# Reshaping a minibinder's interface with a DUF4347 protein

The target was a DUF4347 domain-containing protein from unclassified Synechococcales: MSTPTLALEPCRTSTLAFIDSGLKDYRKLIEGLEPGVRAIVLQGDGVEQITSTLLTNTCLESVHLLASGSPGCIRLGKTLLHVATIDRYAQDLQVWFFLSQLCDRHPSLHLYGSNIATGEQGKAFLTRLHFLTGAGILASSSHTGSGSMGGNWDLEQQIGPASRRNILKPEVMASYRGLL

The starting design was a 66-residue helical minibinder: LQEFIRRLVRRSITEQLEFFDDLPEIHREAARRAGPRDREAVRRLKDELEEIVRAFYIERRRVRRQ

The site lay mostly on target helices. It combined a hydrophobic stretch (L55, V95, F98, L99 and L102) with polar residues (E48, Q91, D92 and Q94), and the binder met it mainly with helices 2 and 3. Every structure and binding verdict here came from prediction, not measurement.

## 1. T14E

The binder with T14E was predicted to bind about as avidly as the starting design. Neither threonine nor glutamate at this helix 2 position kept a steady hold on the target, which probably explains why the added charge mattered little. The swap was dropped.

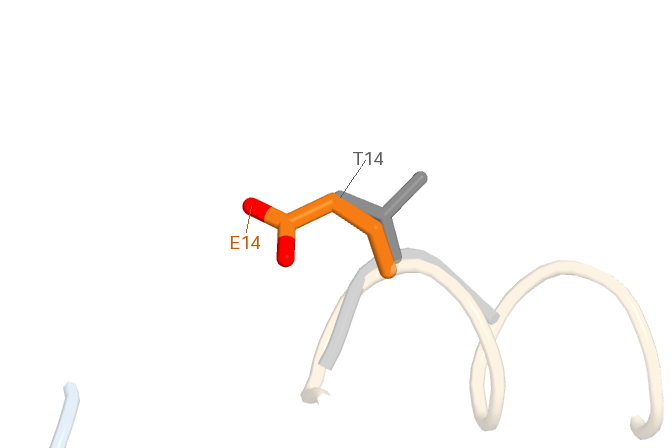
T14E, with the old side chain gray and the new one orange; target residues, blue in close-ups, are too distant to appear here. Here and below, any dashes link polar atoms that lie close in one sampled model; the text follows the consensus of the predictions, so the two can differ.

## 2. R60H

With R60H, the modelled complex seemed more tightly bound. On helix 3, arginine had packed against target Q91, hydrogen-bonded to it and to the R88 backbone, and formed a salt bridge with D92. Histidine kept only the Q91 packing. Elsewhere, binder I13 gained contact with target D87, while binder Q16 stopped packing against target Q91.

These contacts do not readily explain the gain, although stripping water from a charged side chain can cost more than its bonds repay. This mutant became the current lead.

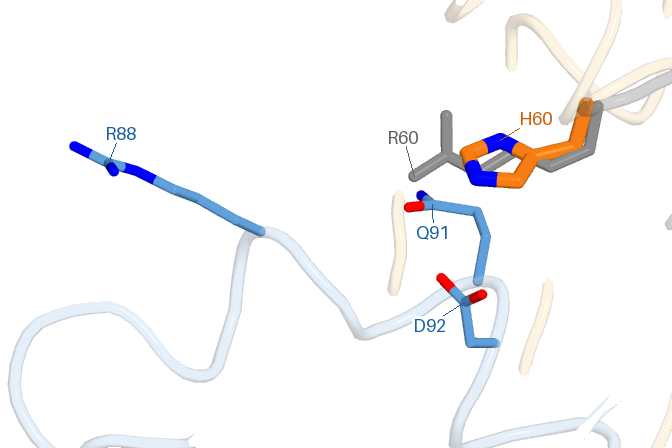
R60H beside target R88, Q91 and D92.

## 3. V53A

Predicted binding went up with V53A. Valine on helix 3 had touched target L55, V95 and F98, whereas alanine reached only F98. Nearby, binder F56 gained contact with target Q94, so the smaller side chain may have let the helix settle more comfortably. The swap joined R60H in the current lead.

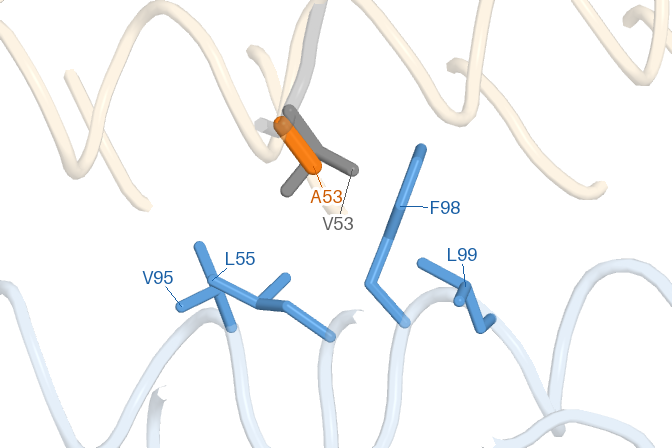
V53A among target L55, V95, F98 and L99.

## 4. F56Q

The F56Q swap sharply reduced predicted affinity. The phenylalanine on helix 3 had lain across target Q91, Q94 and V95, but the mutant could not be placed reliably, leaving its contacts unknown. A broad ring can cover both valine and the carbon stems of glutamines, which a flexible, polar replacement probably did poorly. F56 stayed.

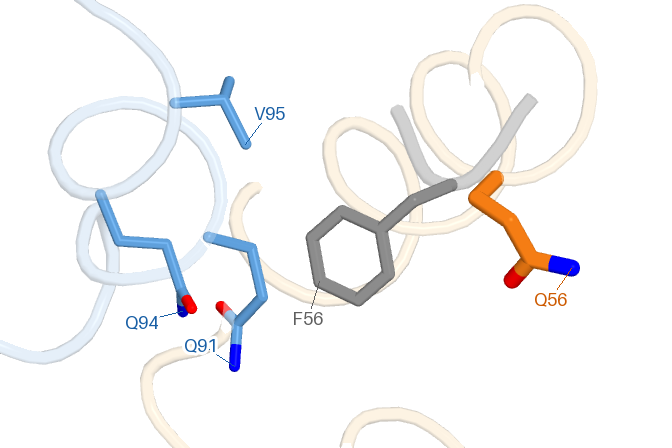
F56Q laid onto the earlier design's pose, with target Q91, Q94 and V95.

## 5. Q16R

The Q16R form was predicted to perform far worse than the current lead. Glutamine on helix 2 had hydrogen-bonded to target Q91 and Q94; with arginine, no trustworthy arrangement of the complex emerged. An amide both donates and accepts hydrogen bonds, whereas arginine's longer, charged side chain only donates, which may have spoiled the match. Q16 was kept.

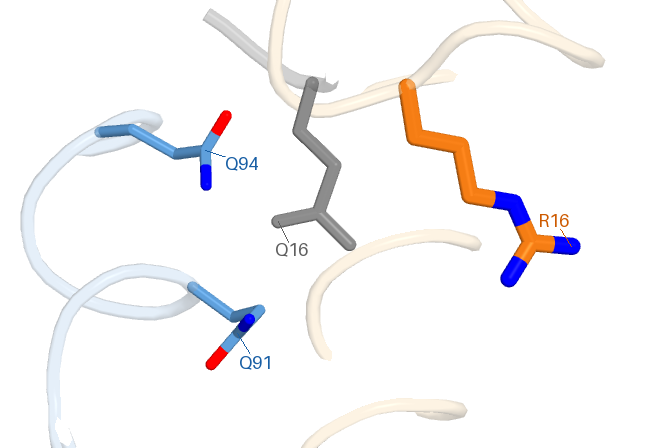
Q16R superimposed on the earlier design's pose, beside target Q91 and Q94.

## 6. Y57K

The binder with Y57K was expected to bind much less avidly than the current lead. Tyrosine on helix 3 had rested against target T51, L55 and D92 and hydrogen-bonded to D92. The mutant's placement was too uncertain to assign contacts. Lysine could in principle pair with aspartate, but it presumably could not replace the ring's packing surface. The swap was rejected.

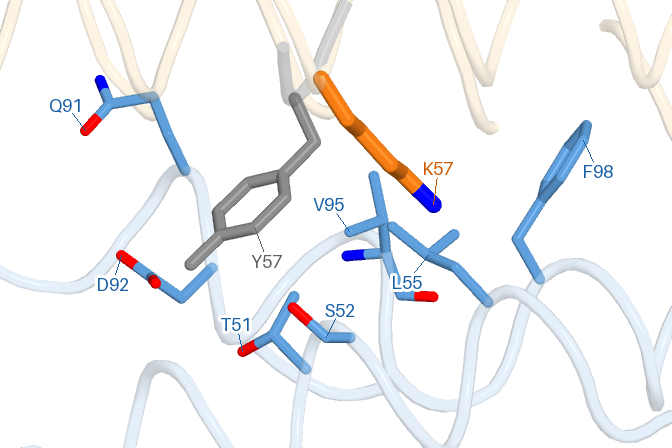
Y57K laid onto the earlier design's pose, with target T51, S52, L55, Q91, D92, V95 and F98.

## 7. P24L

With P24L, the computed complex seemed more tightly bound. Leucine touched the same target residues as proline (F98, Q101 and L102), and a few contacts elsewhere disappeared, including that of binder R28 with target D104. Leucine may have covered this largely hydrophobic patch more fully, or steadied helix 2 by supplying the backbone NH that proline lacks. The current lead now carried R60H, V53A and P24L.

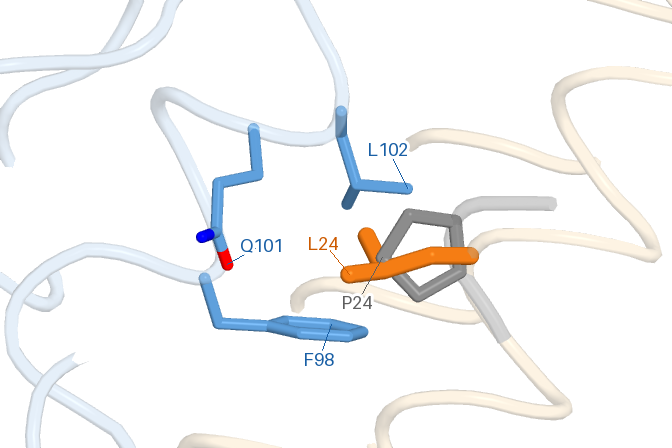
P24L against target F98, Q101 and L102.

## 8. R43N

With R43N, predicted binding essentially stayed put. Neither residue at this helix 3 position made a lasting target contact, so the positive charge was probably contributing little. The current lead was unchanged.

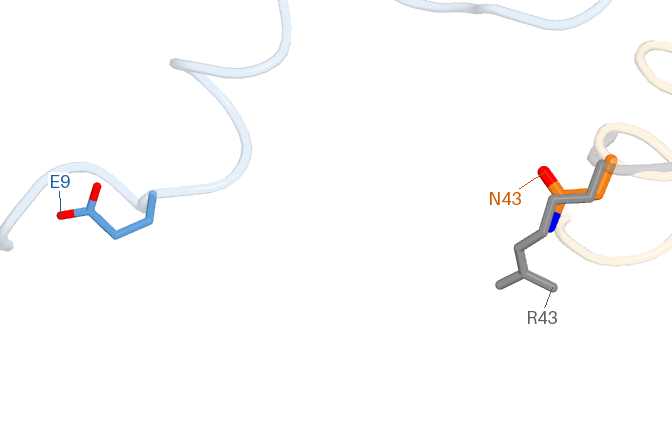
R43N with target E9.

## 9. R61P

The R61P swap reduced computed affinity. Arginine had packed against target E48 and formed a salt bridge with it, whereas proline only grazed target Q91. Binder Q16 and L17 also lost hydrogen bonds to target Q91 and Q94, respectively. The missing charge pair, a proline-induced distortion of helix 3, or both could have been responsible. R61 stayed.

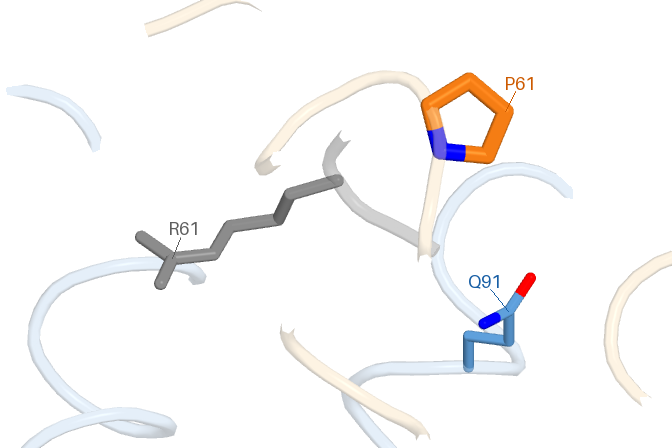
R61P near target Q91, with the old binder laid onto the new pose.

## 10. L17F

The L17F form was predicted to perform roughly on a par with the current lead. On helix 2, phenylalanine preserved leucine's packing against target Q94 and F131 and its backbone hydrogen bond to Q94, and also reached L132. Binder I13, meanwhile, lost contact with target D87. The site apparently had room for a ring without rewarding it, and leucine was retained.

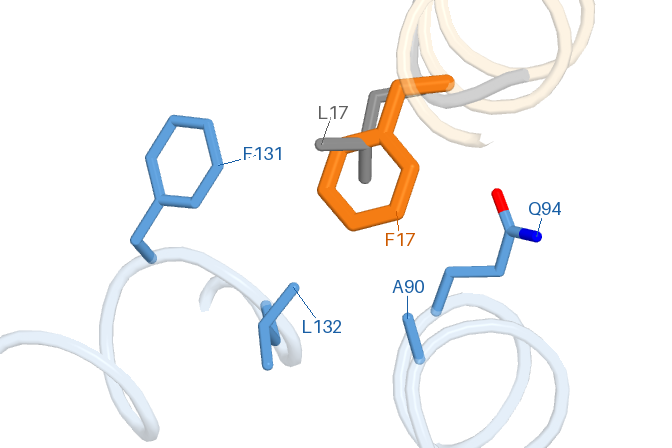
L17F among target A90, Q94, F131 and L132.

## 11. H27Y

The binder with H27Y was expected to bind about as avidly as the current lead. Either ring on helix 2 leaned on target L102, suggesting that they did the same job. New salt bridges from binder R61 and R65 to target D45 and E48, respectively, brought no clear benefit. The swap was not kept.

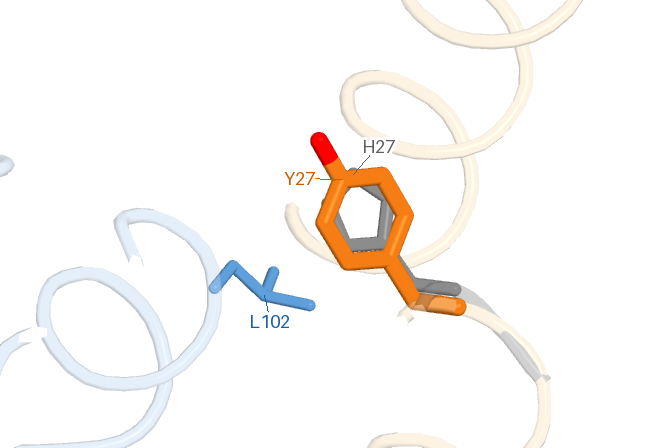
H27Y beside target L102.

## 12. F20L

With F20L, the modelled complex seemed more loosely bound. Phenylalanine on helix 2 had covered target V95 and F98; leucine touched Q94 and F98 instead. Binder Q16 and L17 lost their hydrogen bonds to target Q94, and binder F56 its packing there, although binder I13 gained a backbone bond to it. The ring probably both filled the hydrophobic patch and kept its neighbours aligned. F20 stayed.

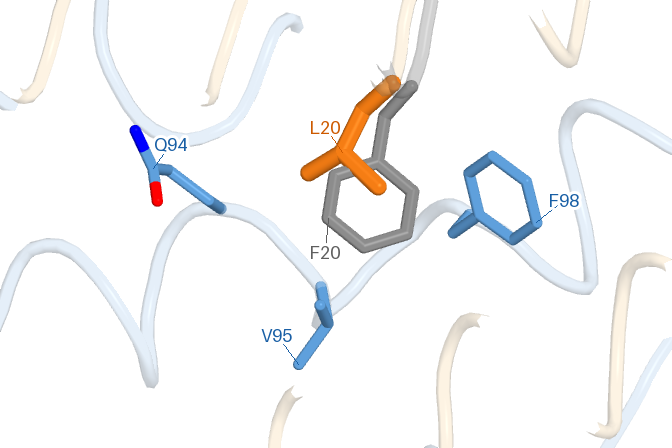
F20L with target Q94, V95 and F98.

## 13. E50M

Predicted binding held about level with E50M. Both side chains lay against target L99 from helix 3. Glutamate's carbon stem may already have supplied the nonpolar contact that methionine offered, and the current lead stood.

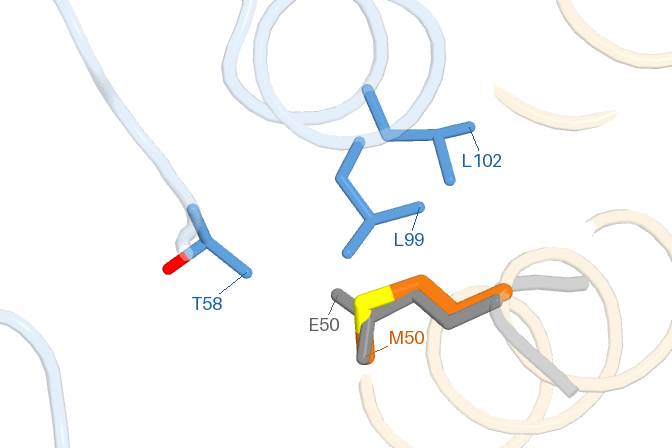
E50M near target T58, L99 and L102.

## 14. K46L

The K46L swap greatly reduced predicted affinity. Lysine on helix 3 had packed against target L102, but leucine met target T58 instead. Binder H27 also lost target L102, and binder Q16 and L17 lost their hydrogen bonds to target Q94. New contacts from binder R28 and H60 did not compensate. Replacing a slender chain with a branched one may have shifted the binder across the site. Lysine was retained.

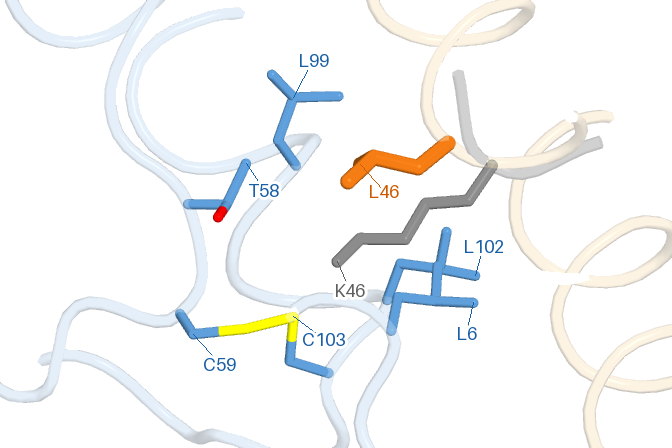
K46L among target L6, T58, C59, L99, L102 and C103.

## 15. Y57F

The Y57F form was predicted to perform about as well as the current lead. Phenylalanine lost tyrosine's contacts with target D92, including the hydrogen bond, but kept T51 and L55 and added E48 and S52. Binder H60 and R61 picked up target D92, with R61 giving up its salt bridge to target E48. Taken with Y57K, this suggested that the ring mattered more than its hydroxyl. The swap was not adopted.

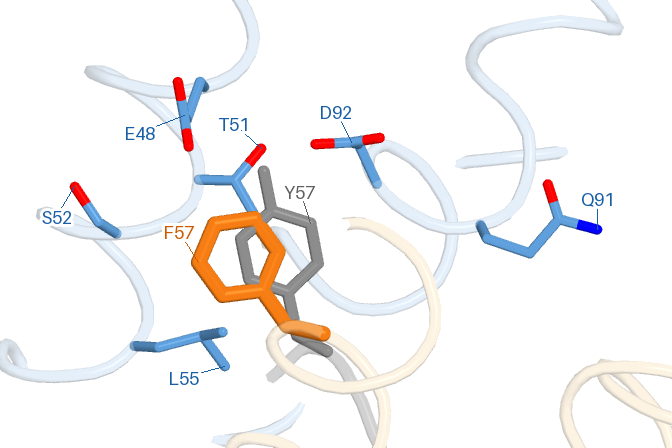
Y57F with target E48, T51, S52, L55, Q91 and D92.

## What this target wants from a binder

The best design carried P24L, V53A and R60H. Its interface was confidently modelled, and it was predicted to bind far better than the starting design.

Final sequence: LQEFIRRLVRRSITEQLEFFDDLLEIHREAARRAGPRDREAVRRLKDELEEIARAFYIEHRRVRRQ

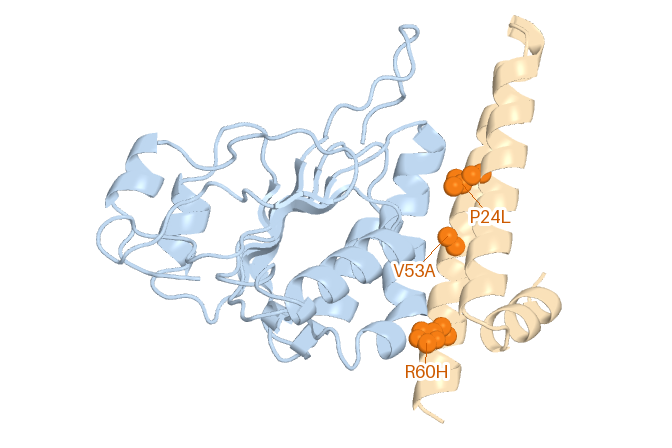
The final complex, with the target pale blue, the binder pale orange and the side chains that differ from the start as orange spheres.

The predictions favored aromatic rings at binder positions 20, 56 and 57, covering target L55, V95 and F98 between them. Size had to suit the location: leucine beat proline at binder position 24, while alanine beat valine at 53.

On the polar side, they favored binder Q16 facing target Q91 and Q94, histidine over arginine at binder position 60, and arginine over proline at 61. Binder position 46 did far better with lysine than leucine, despite its hydrophobic partner, target L102.

The changes to avoid, by these predictions, were removing any of those three rings or introducing arginine at 16, leucine at 46 or proline at 61. The swaps tried at binder positions 14, 17, 27, 43 and 50 made little difference. Overall, a good fit appeared to count for more than extra contacts.